The binder covered a surface of a colicin D C-terminal domain-containing protein from Duganella, or possibly of one domain of that protein, made up of a helix, a short strand and a loop. Exposed leucines gave this patch a greasy middle, with charged residues around its rim. The binder was a nanobody, numbered here sequentially along its chain, as is the target. All structures and changes in binding were computed by modelling each mutant, and none was measured.

Target sequence: MNTGYRWMHFRMKRLQHTFRHARNFGVLGTSNKNTLAAFRRALLAHIASPHTTVLEGYYRNRPVTHFIDLRSGLNVMRGADGYYLSGWRLNERQFGCLLNSGRVGGAKS

Starting nanobody: QVQLQESGGGLVQPGGSLRLSCAASGSIEDFDFDGWYRQPPGKQREWVATITRDGVLHYADSVKGRFAISRDNAKNTVYLQMNDLKPEDTAVYYCNALFRGRLSWGQGTQVTVSS

In silico complex, binder last:
């Protein structure tokens, strides 16, 4: 399967910062070398999956590519620079907002 | 390019029902999702309901249990069944769809709930 646009780069600091979301991607336990590697692999698998819908939009007014699993609300965001930004399972309001306008965040805290 | 056309709006008394239709120019089976939104007078457009390609249904809390989204692939149409209507449901209702990375919107249909 050609997934030329379904890849992203990582900054370790960003991956560590967003590890609080790792359980959304099936990665359990505390942040360490092994669980961070598992988290990175899970994020790559998510964006490569044919079940994941690609939607251009915004995160807190930053342009991003959303990789949204419409079945579950699980979303991963890649910045315009091609780097992983964040990801988590959207609640119902966030999910509706994403599908309305491509936006996550920015309207409240 | 997908074209969408809403119909079925009108004036209805509180407690009444309406079914909105969203007819599509493309095959709705190929859309990543179809959704319904509404814009109440003087307010921003708000999400109502979504049906995904895989048939998963999502609803805003304000309409759960009263509204039902569905689709009929043979008629190439997405429906919003609205029951137990209330004055706060008064709005212009829009449908949308995502196909090949592009969102398309209908022109809207007015729903007015008034005694």
């Amino acid at each position: 399967m050609n997934t030329g646009y379904r890849w992203m780069h990582f900054r370790m600091k960003r991956l560590q910062h967003t590890f609080r979301h790792a359980r959304n991607f099936g990665v359990l336990g505390t942040s360490n070398k092994n669980t961070l590697a598992a988290f990175r692999r899970a994020l790559l698998a998510h964006i490569a999956s044919p079940h994941t819908t690609v939607l251009e939009g915004y995160y807190r007014n930053r342009p991003v590519t959303h990789f949204i699993d419409l079945r579950s609300g699980l979303n991963v965001m890649r910045g315009a620079d091609g780097y992983y930004l964040s990801g988590w399972r959207l609640n119902e309001r966030q999910f509706g907002c994403l599908l309305n306008s491509g936006r996550v965040g920015g309207a409240k805290s | 390019q997908v074209q969408l056309q809403e119909s079925g709006g009108g004036l209805v008394q509180p407690g009444g029902s309406l079914r909105l239709s969203c007819a599509a120019s493309g095959s709705i089976e190929d859309f990543d999702f179809d959704g319904w939104y509404r814009q109440p007078p003087g307010k921003q457009r708000e999400w109502v309901a979504t049906i995904t390609r895989d048939g998963v249904l999502h609803y805003a809390d304000s309409v759960k249990g009263r509204f039902a989204i569905s689709r009929d692939n043979a008629k190439n149409t997405v429906y919003l069944q609205m029951n137990d209507l209330k004055p706060e449901d008064t709005a212009v209702y829009y449908c949308n769809a995502l196909f090949r990375g592009r969102l398309s919107w209908g022109q809207g249909t007015q729903v007015t709930v008034s005694s």

In the starting model, the binder's F33 lay against target L70 and L99, and its CDR2 met the loop bearing L70 and R71. Framework residues Y37, W47 and W105 covered the target helix from E92 to N100, while L98 of CDR3 rested on target L55. Each mutant was compared with the parent sequence, the best design up to that point.

The mutation D54S, in CDR2, was expected to reduce affinity. The aspartate had rested against target R71, and with serine the complex could not be modelled confidently. Removing a negative charge beside an arginine is a plausible cause, though no reliable contacts were available to confirm it.

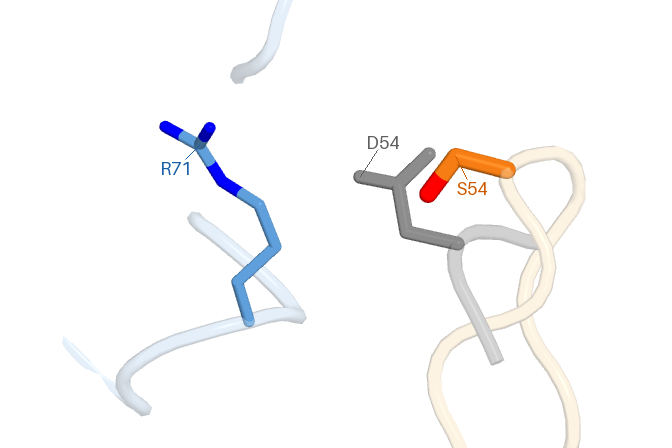
D54S beside target R71, with the old side chain in gray, the new one in orange and target residues in blue. Dashes in these pictures mark polar contacts in a single prediction; the text goes by what most predictions agree on, which may be fewer bonds.

G101R, in CDR3, was expected to enhance affinity. Glycine had only grazed target V54, whereas arginine lay against V54 and E56 and engaged E56 through both a salt bridge and a hydrogen bond between backbones. These gains apparently outweighed the nearby positive charge of target R78. The mutant became the parent sequence.

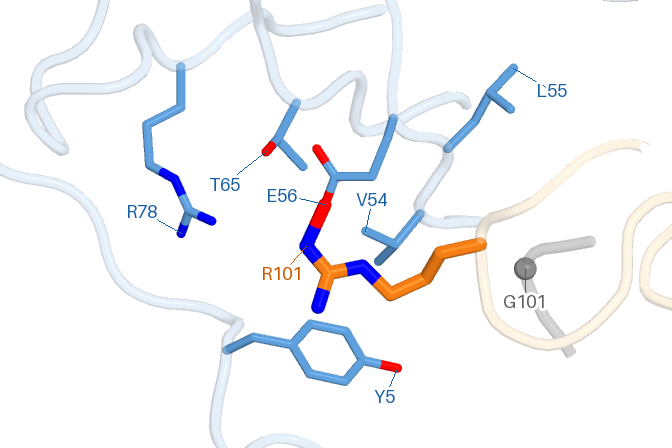
G101R with target Y5, V54, L55, E56, T65 and R78.

For the double mutant F33E/T52Q, a large drop in affinity was predicted. The binder's F33 had covered target L70 and L99, its T52 had touched L70, and the mutant had no dependable binding geometry. A carboxylate is a poor partner for leucines, but the glutamine may have been responsible as well.

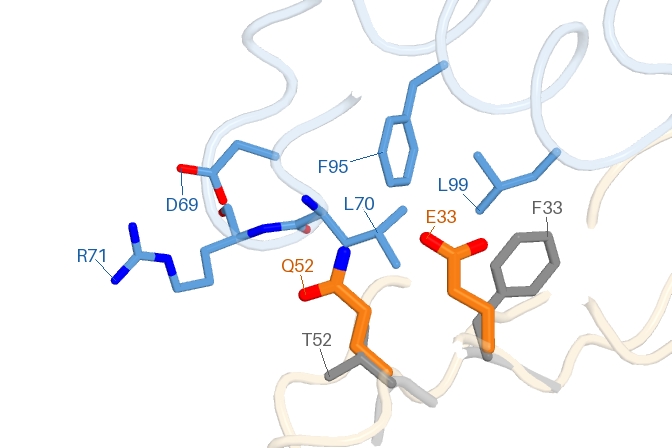
F33E/T52Q, laid onto the parent's pose, with target D69, L70, R71, F95 and L99.

T52S on its own was expected to reduce affinity sharply, and the model again could not place the binder with confidence. Serine lacks the methyl group of threonine, which may have supported the contact with target L70 in this version of CDR2.

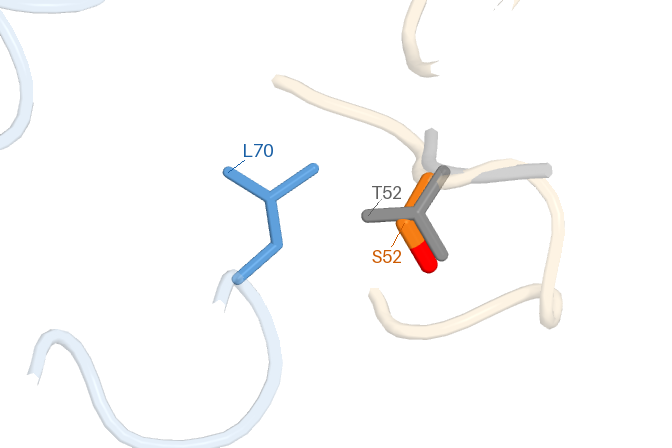
T52S next to target L70.

The pair H58M/L103F lowered the predicted affinity. In CDR2, methionine lay against target L70 and F95 but could not keep histidine's hydrogen bond to the L70 backbone. In CDR3, phenylalanine retained leucine's contacts with target L55 and S101 and spread onto L99, N100 and G102. Meanwhile, the binder's R45 lost a hydrogen bond to target N100, and its R101 lost the backbone bond to E56. The added nonpolar contact seemingly did not repay these losses, although neither mutation was tested alone.

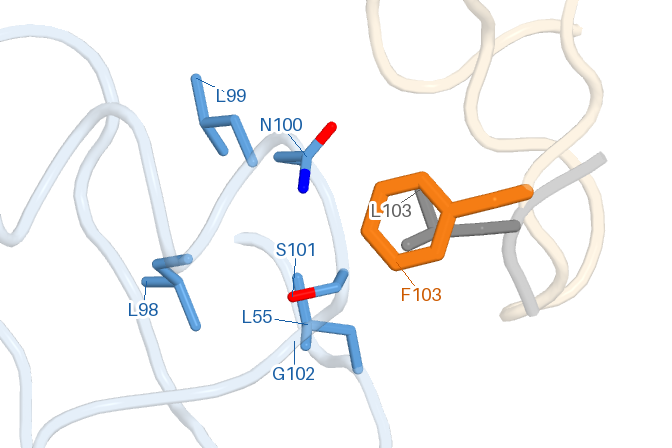
L103F with target L55, L98, L99, N100, S101 and G102.

V56Y/H58K, both in CDR2, was expected to enhance affinity. Tyrosine took over valine's contact with target R71. Lysine stayed against target F95 and donated a hydrogen bond to the backbone of R71, where histidine had bonded to that of L70. The binder's D54 also formed a salt bridge with R71. An aromatic ring and a flexible donor may together have fitted this loop more closely, and both were carried forward.

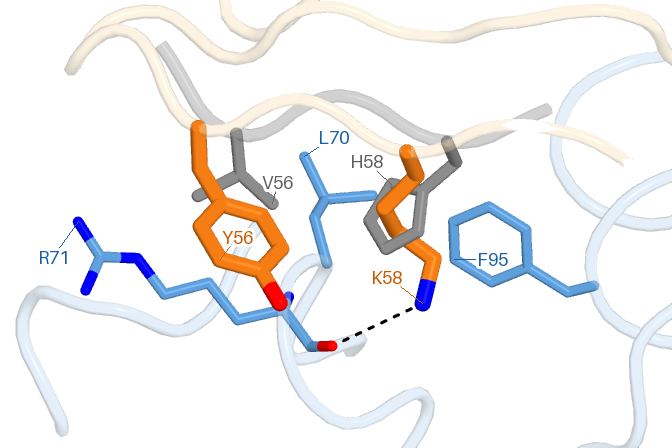
V56Y/H58K with target L70, R71 and F95.

Y56F left the predicted affinity about the same. Phenylalanine rested on target R71 just as tyrosine had, suggesting that the hydroxyl contributed little. The parent sequence kept its tyrosine.

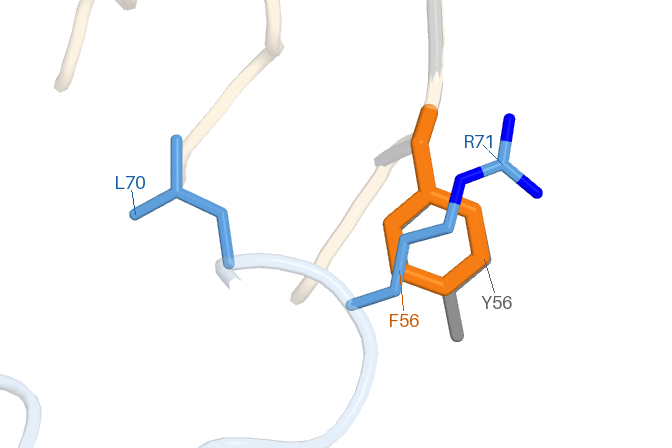
Y56F with target L70 and R71.

Shortening a CDR3 side chain with L98V was expected to reduce affinity. Valine still reached target L55, but the binder's K58 lost its hydrogen bond to the target R71 backbone. A smaller side chain may have seated the binder less well, though the local contacts showed no clear cause.

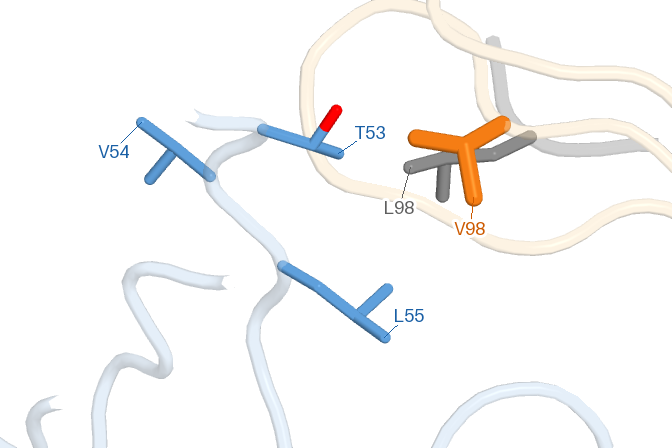
L98V with target T53, V54 and L55.

With D30S, in CDR1, the predicted affinity rose. Neither aspartate nor serine made a lasting contact with the target. Elsewhere, the binder's Y37 exchanged hydrogen bonds to the backbones of target G96 and N100 for one to L99. The contacts did not explain the gain, which may have come indirectly from loop shape or charge. The serine joined the parent sequence.

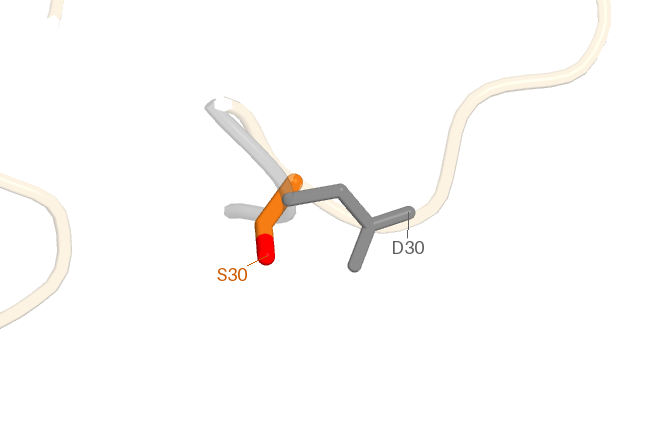
D30S, with no target residue close enough to be drawn.

The combination T52S/Y56F was expected to enhance affinity and was carried forward. Serine made only glancing contact with target L70, but phenylalanine now covered L70 as well as R71, and the binder's F33 gained a contact with target T53. Separately, in earlier parents, T52S had been strongly unfavorable and Y56F neutral in the predictions. The smaller serine may have let the ring settle onto L70, an option missing when position 56 was valine.

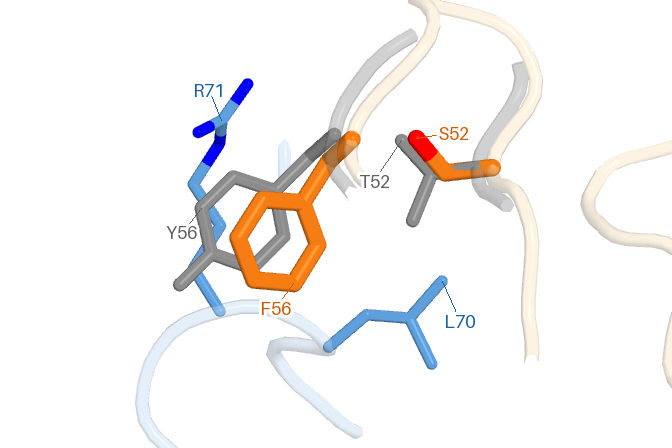
T52S/Y56F with target L70 and R71.

Enlarging side chains in CDR1 and CDR3 with F33W/L98F was expected to reduce affinity. Tryptophan kept target L70 and L99 but lost T53, which the new phenylalanine at 98 picked up alongside L55. The binder's Y37 shifted off target L99, and its R45 lost the hydrogen bond to N100. Extra bulk at either position may have displaced the framework along the helix.

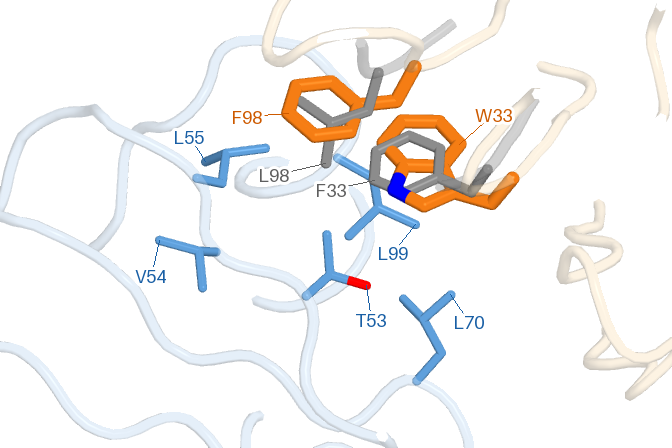
F33W/L98F with target T53, V54, L55, L70 and L99.

The reversion R101G weakened the predicted binding. Glycine merely brushed target V54, L55 and E56, and both the salt bridge and the backbone bond to E56 disappeared. This supported the inference that the arginine anchored CDR3 on the strand.

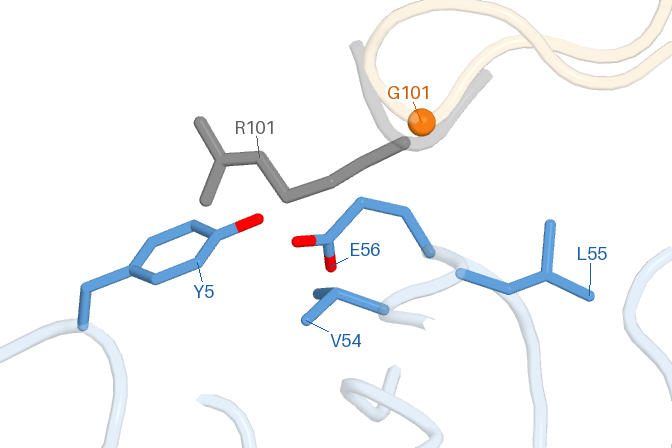
R101G with target Y5, V54, L55 and E56.

E29S, in CDR1, was expected to leave affinity essentially unchanged and was not retained. Neither residue touched the target consistently. Removing an acid from this loop was therefore not a general route to improvement.

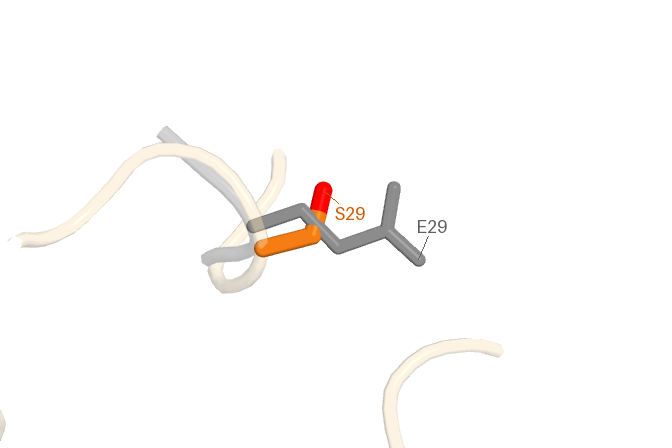
E29S, with no target residue within drawing range.

R101E/L103I was expected to reduce affinity greatly. Glutamate replaced the salt bridge to target E56 with a close approach of like charges, while isoleucine kept target L55 but lost S101. Repulsion was the likeliest cause, consistent with the other results at binder position 101, but a contribution from isoleucine could not be excluded.

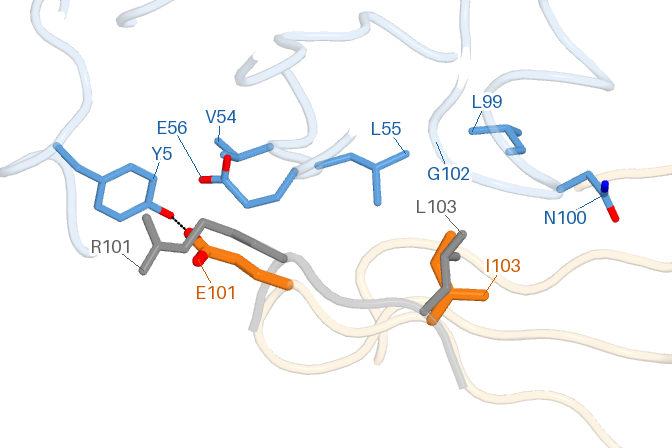
R101E/L103I with target Y5, V54, L55, E56, L99, N100 and G102.

Predicted affinity also fell for K58Q/R101G. Glutamine preserved lysine's hydrogen bond to the target L70 backbone and its contact with F95. Glycine kept the backbone bond to target E56 this time, but lost the salt bridge and the side-chain packing. Since R101G had been unfavorable alone, it could account for the decline, and the effect of glutamine remained uncertain.

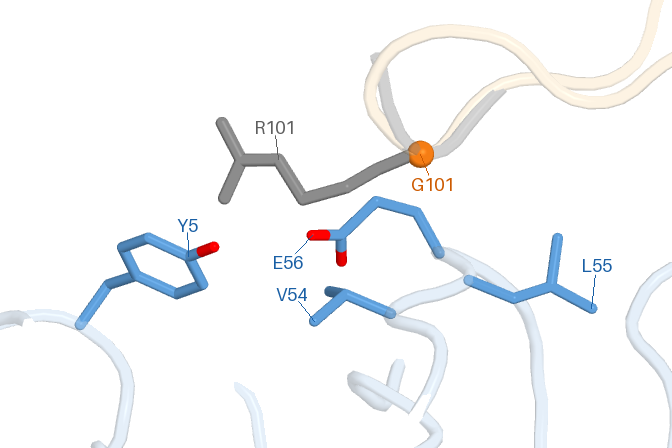
R101G with target Y5, V54, L55 and E56.

L98N was expected to cause a large loss of affinity. Asparagine made a hydrogen bond to the backbone of target V54 but gave up leucine's contact with L55. Together with the milder decline for valine, this suggested that the position needed nonpolar contact of adequate reach, for which a hydrogen bond was a poor substitute.

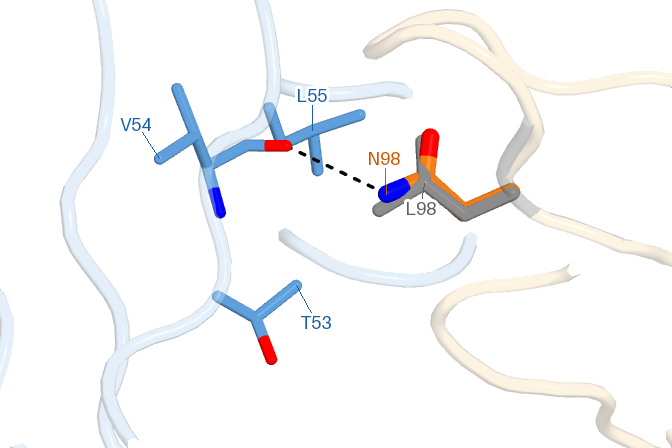
L98N with target T53, V54 and L55.

The best design overall carried D30S/T52S/V56F/H58K/G101R. Its interface was modelled with confidence, and its predicted affinity was far higher than that of the starting nanobody.

Final nanobody: QVQLQESGGGLVQPGGSLRLSCAASGSIESFDFDGWYRQPPGKQREWVATISRDGFLKYADSVKGRFAISRDNAKNTVYLQMNDLKPEDTAVYYCNALFRRRLSWGQGTQVTVSS

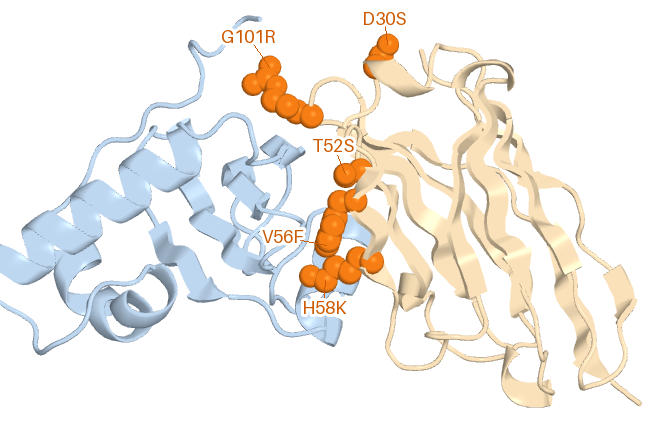
The whole final complex, with the target in pale blue, the binder in pale orange and side chains that differ from the start as orange spheres.

For this target, the predictions favored nonpolar side chains of matched size over the exposed leucines: binder F33 on target L70 and L99, and binder L98 and L103 on target L55. At the rim they favored complementary charges, with binder R101 against target E56 and binder D54 against target R71. The target's L70 and R71 loop was best served by an aromatic ring at binder position 56 and a hydrogen-bond donor at 58, with serine at 52 favored only alongside that ring. Framework residues Y37, R45, W47 and W105 held the target helix but were never varied, and serine at binder position 30 helped without any direct contact. The predictions disfavored a short or polar residue at binder position 98 and the loss of charge at 54 or 101. On the less certain evidence of double mutants, they also disfavored an acid at 33 or 101 and bulkier rings at 33, 98 or 103.